# Designing a nanobody against a Gordonia amarae Mce family protein

The target is an Mce family protein from Gordonia amarae, possibly a single domain of it.

Target sequence: MLFTGNGDDDEAGRAQALAAATTGVTTMLTADPADAEGFADRVIGTSAGQRRDQLTAARDSLIDAARGLATPSTGNVIVAGLRSDPTDGDAEGSTAQALLVAEASDPELVGSTAQGDRITLSVRLLRTADGWRITGAVPVKAGS

Starting nanobody, numbered sequentially along the chain: EVQLVESGGGLVQAGGSLRLSCVASGISEDLVYMAWYRQPPGNERDWVATIRTDGTSYADSVKGRFTVSRDNAKNTLYLQMNSLEPEDTATYYCWDLVRAIWGQGTLVTVSS

Structure prediction before any mutation:
């Protein structure tokens, strides 16, 4: 009995989008003040569209965020799920939205003011020619 | 749609003061990782100040004269500018690092 092969393009799109969201969020939460330029370039590299353009224009802001750390930050995604199916499977131009729960030593790197180190993020994704990339990532509020 | 809108710019004499505002709309979360930048006429955009939940930092050229602050109830970031000099003349922008968005800017002109 096979579920692999034929008709799995939607499953490939879901899996690849979740992987890109997980990698991107982990990258955003993993910063070493001794390699602040590397941090900035990796965060830009996981991004696409207007987000990538804007972060490139404000690369110094990413460098400053890493340099402001007293100790290296680390992060780990605990769970990731799609809020919406990819609009066109794993094809270029497909988009998706994901919800991720992560833990981090410095949650402010993704804009979280949550007490403790658990963070919930809403992530928008685009399938580019080179794979899925993040077009937006924002914390989901604990309350209004 | 999330937007940042700066205001409070204008013409001021050297030695004077201005208070800039940056209102964030379309969000329900606190402002966390925000910055002020400025672009002098004919020049590149320069970093001015950054505010985090637990601290602020400033460019050397503005330390002691500028203070960044925020009011979470109004989703507003402020820049208090004192002892203004002609070299402070620029369009001032706020920047949200996490959302990767700029405001449209507010012009400050400091005359001697």

All structures and binding effects here are computed predictions, not laboratory measurements.

## The CDR loops around the target's Glu108

The first variant is Arg52→Asn/Ala100→Gly. The binder's Arg52, in CDR2, forms salt bridges with the target's Asp106 and Glu108, while Ala100, in CDR3, rests on the target's Leu55. The predicted hold on the target is far weaker, and no reliable pose emerges. Losing a positive charge beside two carboxylates is a plausible cause, but glycine also removes a packing methyl group.

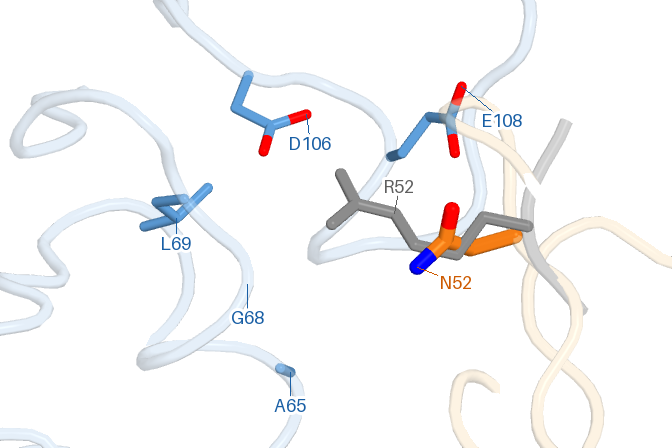
Arg52→Asn, laid onto the earlier pose near the target's Asp106 and Glu108, with the old side chain gray, the new one orange and target residues blue. These views use one predicted model apiece and draw its polar contacts as dashes; the description keeps to bonds found in a majority of the models.

Ser28→Lys/Val32→Leu alters CDR1, where Ser28 grazes the target's Lys141 and Val32 lies against its Glu108, Gly111 and Thr113. Predicted affinity is about the same, and the starting design stays. Both new side chains keep the old contacts, so the extra length apparently finds little to grip.

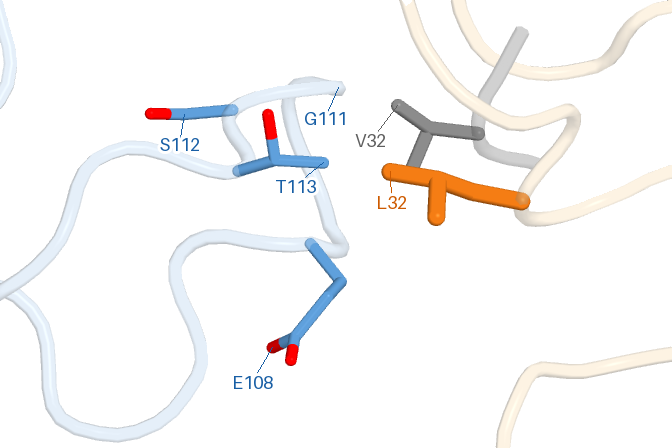
Val32→Leu beside the target's Glu108, Gly111 and Thr113.

Next is Tyr33→Phe/Asp54→Ser/Gly55→Ser. The binder's Tyr33 sits on the target's Ala65, Asp54 lies near the target's Glu108, and Gly55 has no lasting contact. With these installed, the nanobody is predicted to bind better and becomes the best design so far. Phe33 keeps the Ala65 contact, and neither serine engages steadily. Relief of repulsion between Asp54 and Glu108 is a likely contribution, though it is not tested alone.

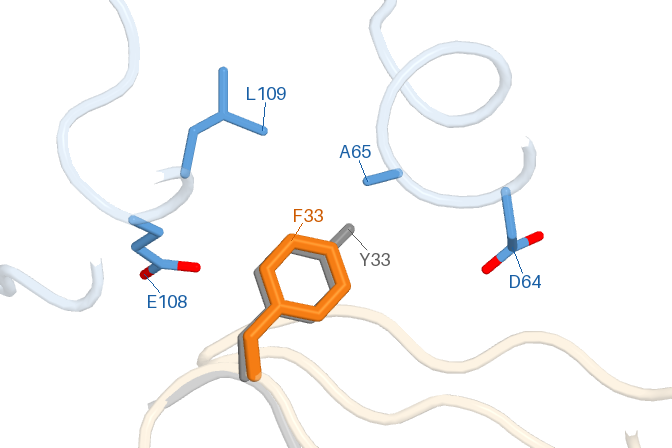
Tyr33→Phe near the target's Ala65, Glu108 and Leu109.

In Glu29→Gly/Ser54→Gly/Val98→Ala, three binder side chains shrink. Glu29 touches the target's Pro139, Ser54 has no steady partner, and Val98 covers the target's Val110 and Gly111. The computed verdict is roughly neutral for binding, and the mutations are dropped. Gly29 and Gly54 make no lasting contact and Ala98 keeps only Val110, suggesting that the lost contacts contribute little here.

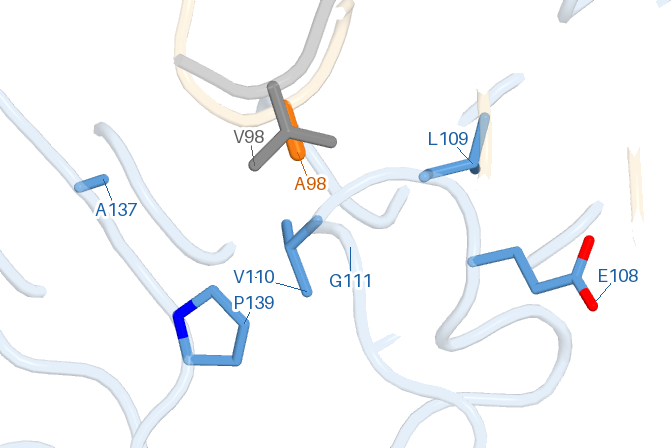
Val98→Ala beside the target's Val110 and Gly111.

## CDR1 and its neighbors

Phe33→Leu replaces the binder's aromatic ring on the target's Ala65. It appears to improve predicted binding and is carried forward. Leu33 still touches Ala65, while the binder's Glu29 gains a hydrogen bond to the backbone of the target's Lys141, and its Arg99 meets the target's Val138. This single mutation earns the credit, perhaps because a smaller hydrophobic side chain lets the surrounding loops settle.

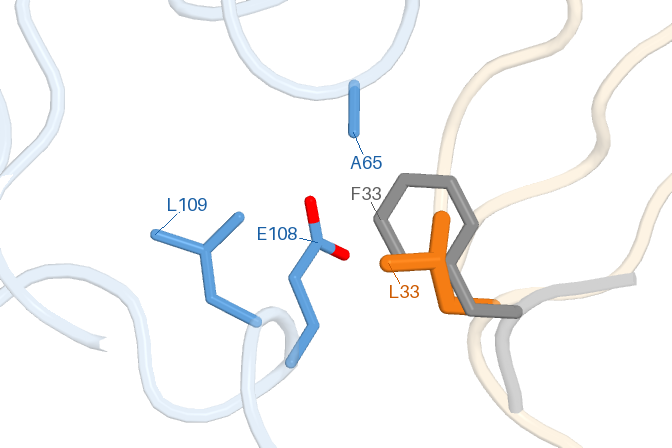
Phe33→Leu near the target's Ala65, Glu108 and Leu109.

Ser28→Thr adds a methyl group to a binder residue that only brushes the target's Lys141. The modelled hold is essentially unchanged, and serine stays. Thr28 has no persistent contact, consistent with a peripheral position.

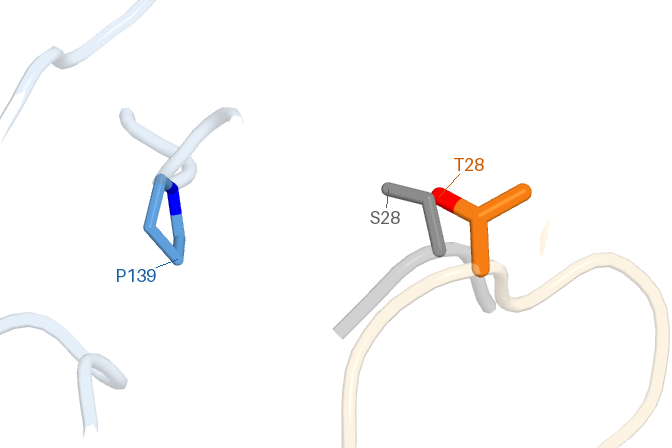
Ser28→Thr near the target's Pro139.

Val32→Phe/Leu33→Phe changes the binder residues lying on the target's Glu108 and Gly111, and on its Ala65, respectively. Predicted affinity falls below the best design so far, and neither is kept. Phe32 reaches the target's Val110, Ile119 and Pro139, and Phe33 adds Leu109, but the binder's Val98 loses its packing. The rings may crowd the interface, although undoing the Leu33 gain could explain the decline by itself.

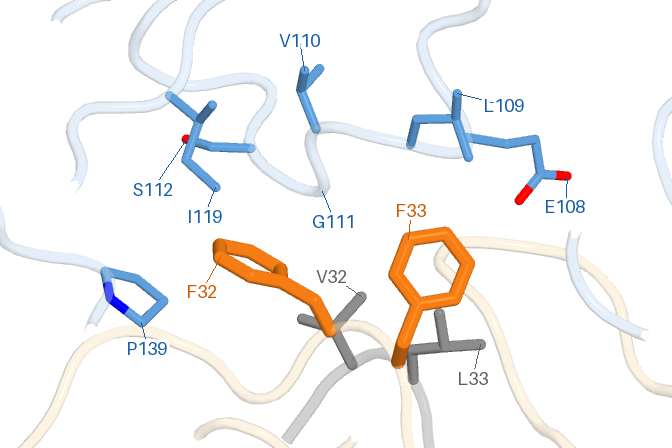
Val32→Phe/Leu33→Phe near the target's Leu109, Val110, Ile119 and Pro139.

## Along the target's helices

Asp30→Glu/Ala100→His changes the binder's Asp30, which skims the target's Gly111 and Lys141, and Ala100, which nestles against its Arg51 and Leu55. The result is predicted to be a far poorer binder and is discarded. Glu30 finds no steady partner. His100 hydrogen-bonds to Arg51, but both it and the binder's Trp95 lose touch with Leu55. Histidine may be too bulky here, though either mutation could be responsible.

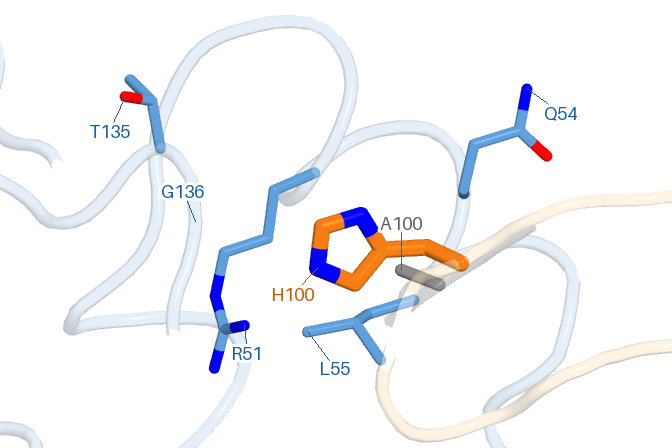
Ala100→His beside the target's Arg51, Gln54 and Leu55.

Arg52→Ile replaces a binder side chain that now pairs with the target's Glu108 and hydrogen-bonds to the backbone of its Asp64 and Ala65. The mutation is computed to be strongly destabilizing for binding, so arginine stays. The pose shifts, leaving Ile52 against the target's Leu69. Isoleucine offers neither charge nor side-chain hydrogen bonds, so it probably cannot link the target's helix and loop as arginine does.

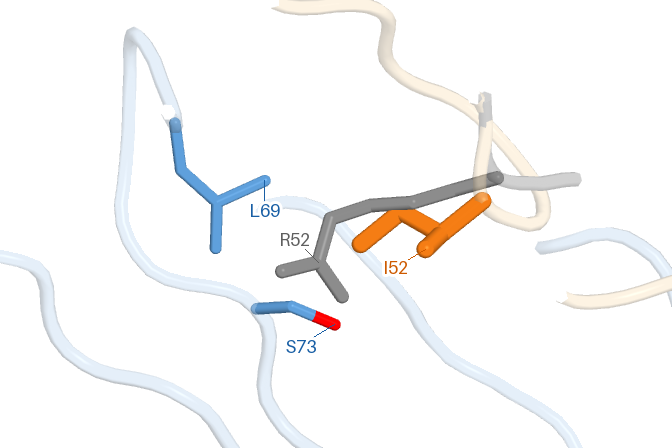
Arg52→Ile near the target's Leu69 and Ser73, with the earlier binder laid onto the variant's pose.

Val32→Trp/Ala100→Pro alters the binder's contacts with the target's Glu108 and Gly111, and with its Arg51 and Leu55. The pair appears to impair predicted binding severely and is set aside. Pro100 keeps alanine's partners, but Trp32 has no stable contact, and the binder's Leu33 leaves the target's Ala65. A poorly fitting indole, a backbone constrained by proline, or both could be at fault.

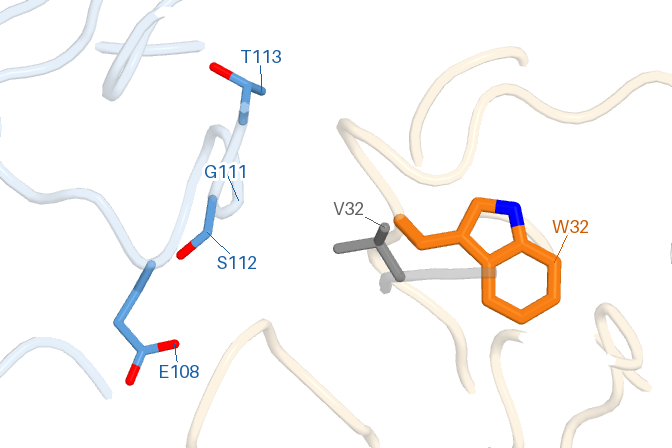
Val32→Trp near the target's Glu108, Gly111 and Ser112.

The next variant is Ser57→Thr/Trp95→Arg. The binder's Ser57 hydrogen-bonds to the target's Asp64, while Trp95 spans the target's Gln54, Leu55 and Ala58 and hydrogen-bonds to Ser61. The predicted hold is much weaker, and the variant is dropped. In a shifted pose, Arg95 forms a salt bridge with the target's Asp60 and Thr57 moves to its Gly68. The new ion pair may come at the cost of the original alignment.

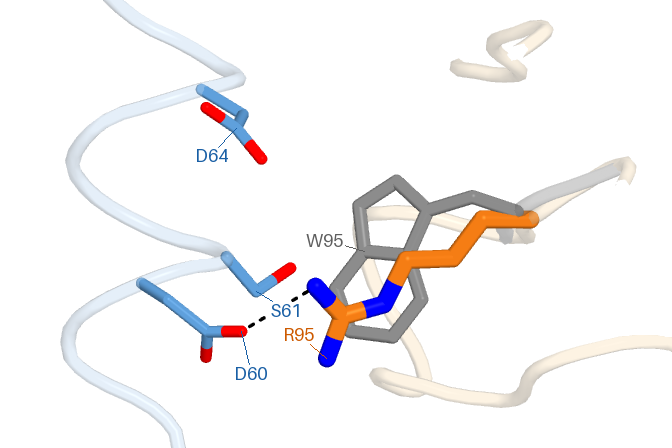
Trp95→Arg near the target's Asp60, Ser61 and Asp64, with the earlier binder laid onto the variant's pose.

Trp95→Thr/Leu97→Val shrinks that same tryptophan along with the binder's Leu97, which lies on the target's Ser61 and Leu62. Predicted affinity improves, making this the best design so far. Thr95 has no steady contact, and Val97 keeps leucine's partners. In the binder's framework, Tyr37 gains a hydrogen bond to the target's Ser61 and Trp102 packs against its Gln54. Removing bulk may let the framework seat better on the helix.

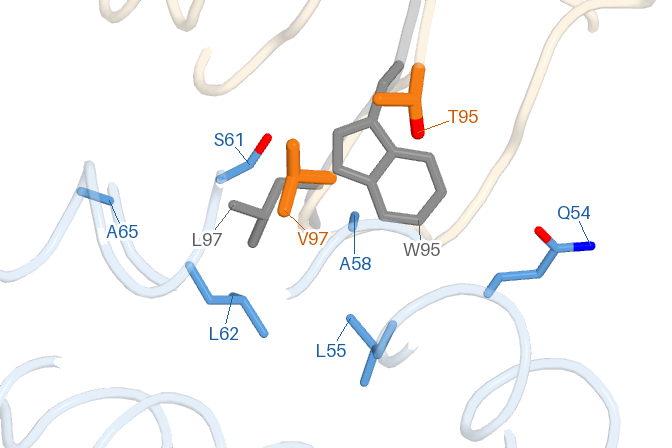
Trp95→Thr/Leu97→Val beside the target's Gln54, Ala58, Ser61 and Leu62.

Arg52→Gly removes the binder side chain that forms salt bridges with the target's Asp106 and Glu108. With glycine installed, the nanobody is expected to bind far worse, and the mutation is rejected. No dependable pose is found. Together with the isoleucine result, this suggests that Arg52 anchors the complex.

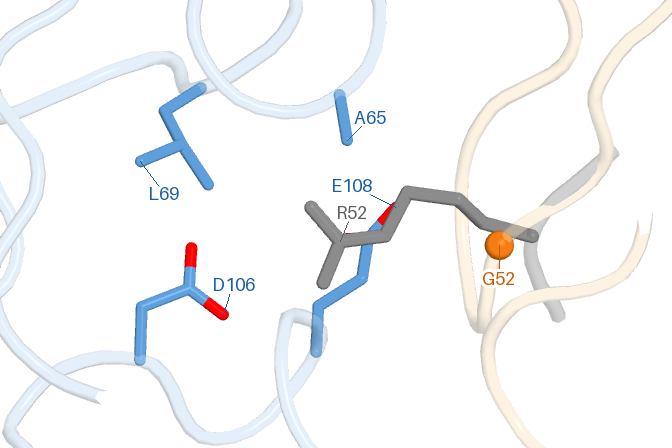
Arg52→Gly near the target's Asp106 and Glu108.

In Leu33→Ala/Ala35→Leu/Thr50→Ala, the binder's Leu33 starts on the target's Ala65, Ala35 just reaches the target's Ser61, and Thr50 lightly touches its Ser61 and Asp64. The computed verdict is strongly destabilizing, and none is kept. Without a reliable pose, contacts cannot explain the result. Lost packing at positions 33 and 50 or crowding at 35 are possibilities.

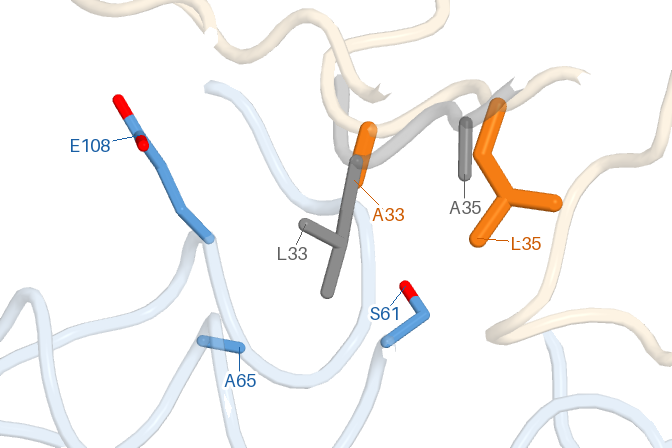
Leu33→Ala/Ala35→Leu near the target's Ser61, Ala65 and Glu108.

## The target's loop from Pro107 to Ser112

Val32→Arg/Val97→Leu lengthens the binder's Val32, which touches the target's Glu108 and Gly111, and restores leucine opposite the target's Ser61 and Leu62. The pair appears to improve predicted binding and becomes the best design so far. Arg32 hydrogen-bonds to the backbone of the target's Val110 and lies along its Gly111, Ser112 and Ile119. The binder's Asp30 gains a hydrogen bond to that Ser112, and Leu97 keeps the same partners. Arginine's flexible stem and polar tip seem suited to this loop, though leucine may share the credit.

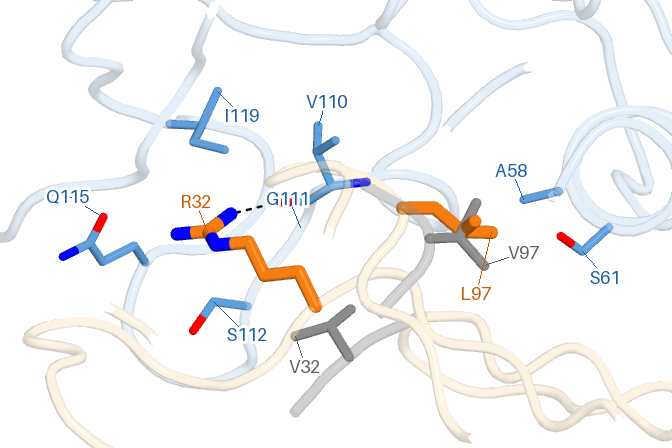
Val32→Arg/Val97→Leu near the target's Ser61, Val110, Ser112 and Ile119.

Thr53→Val/Ser54→Glu alters CDR2. The binder's Thr53 hydrogen-bonds to the backbone of the target's Pro107, Glu108 and Gly111, and Ser54 also bonds to Glu108. The modelled hold is about the same, and the pair is not adopted. Both new residues keep their backbone hydrogen bonds to Glu108, which may matter more than the lost hydroxyls. The tolerance for Glu54 also cautions against explaining the earlier Asp54→Ser variant by charge alone.

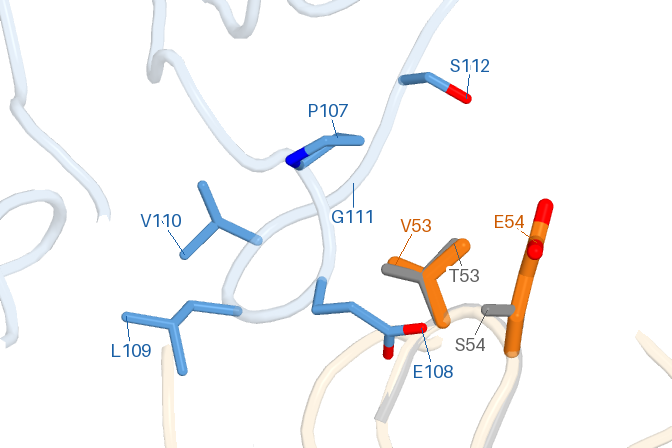
Thr53→Val/Ser54→Glu beside the target's Pro107, Glu108 and Gly111.

Leu33→Ile/Leu97→Tyr changes the binder's leucines on the target's Ala65 and on its Ser61 and Leu62. Predicted affinity drops sharply, and both leucines stay. Ile33 trades Ala65 for the target's Glu108 and Leu109, while Tyr97 keeps the same partners. The binder's Arg32 and Asp30 lose their hydrogen bonds to the target's loop. Altered branching or aromatic bulk may disturb CDR1, but the effects cannot be separated.

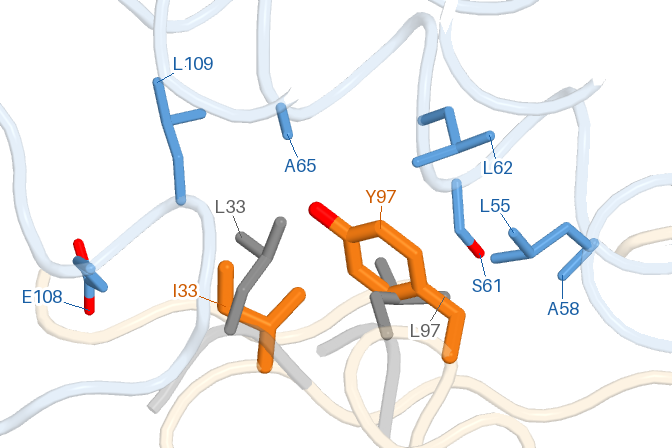
Leu33→Ile/Leu97→Tyr near the target's Ser61, Leu62, Ala65 and Leu109.

## The whole interface

The best design overall comes from the Val32→Arg/Val97→Leu variant and differs from the start by Val32→Arg/Tyr33→Leu/Asp54→Ser/Gly55→Ser/Trp95→Thr. It is predicted to bind far better than the starting nanobody, with a confidently modelled interface.

Final sequence: EVQLVESGGGLVQAGGSLRLSCVASGISEDLRLMAWYRQPPGNERDWVATIRTSSTSYADSVKGRFTVSRDNAKNTLYLQMNSLEPEDTATYYCTDLVRAIWGQGTLVTVSS

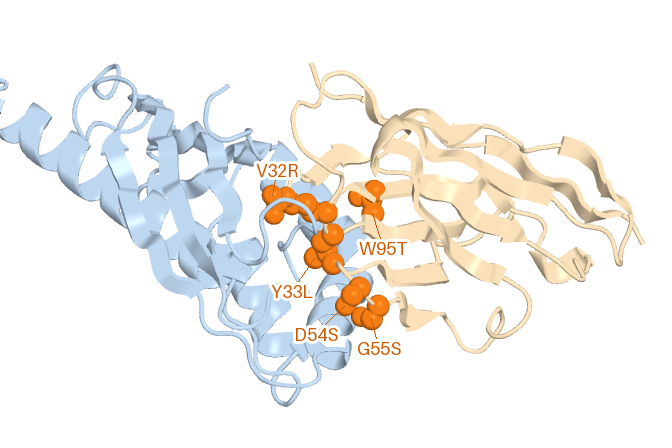
The final complex, with the target pale blue, the binder pale orange and side chains that differ from the start as orange spheres.

The predictions favor a binder that grips both the target's helical face, from Arg51 to Gly68, and its loop from Pro107 to Ser112. Arginine at binder position 52 is the clearest preference. It links these surfaces, ending with a salt bridge to the target's Asp64 and packing against its Glu108.

On the loop, the models favor arginine at binder position 32 and backbone hydrogen bonds from positions 53 and 54, whose side chains are more forgiving. On the helix, they favor leucine at binder position 33, a modest aliphatic residue at 97, and small residues such as Thr95 and Ala100. The framework's Tyr37, Trp47 and Trp102 also make contact, although none was varied.

Above all, the predictions argue against replacing the binder's Arg52. Aromatics at binder positions 32 and 97, arginine at 95, and glycine, histidine or proline at 100 also warrant caution, though each appeared only alongside other mutations.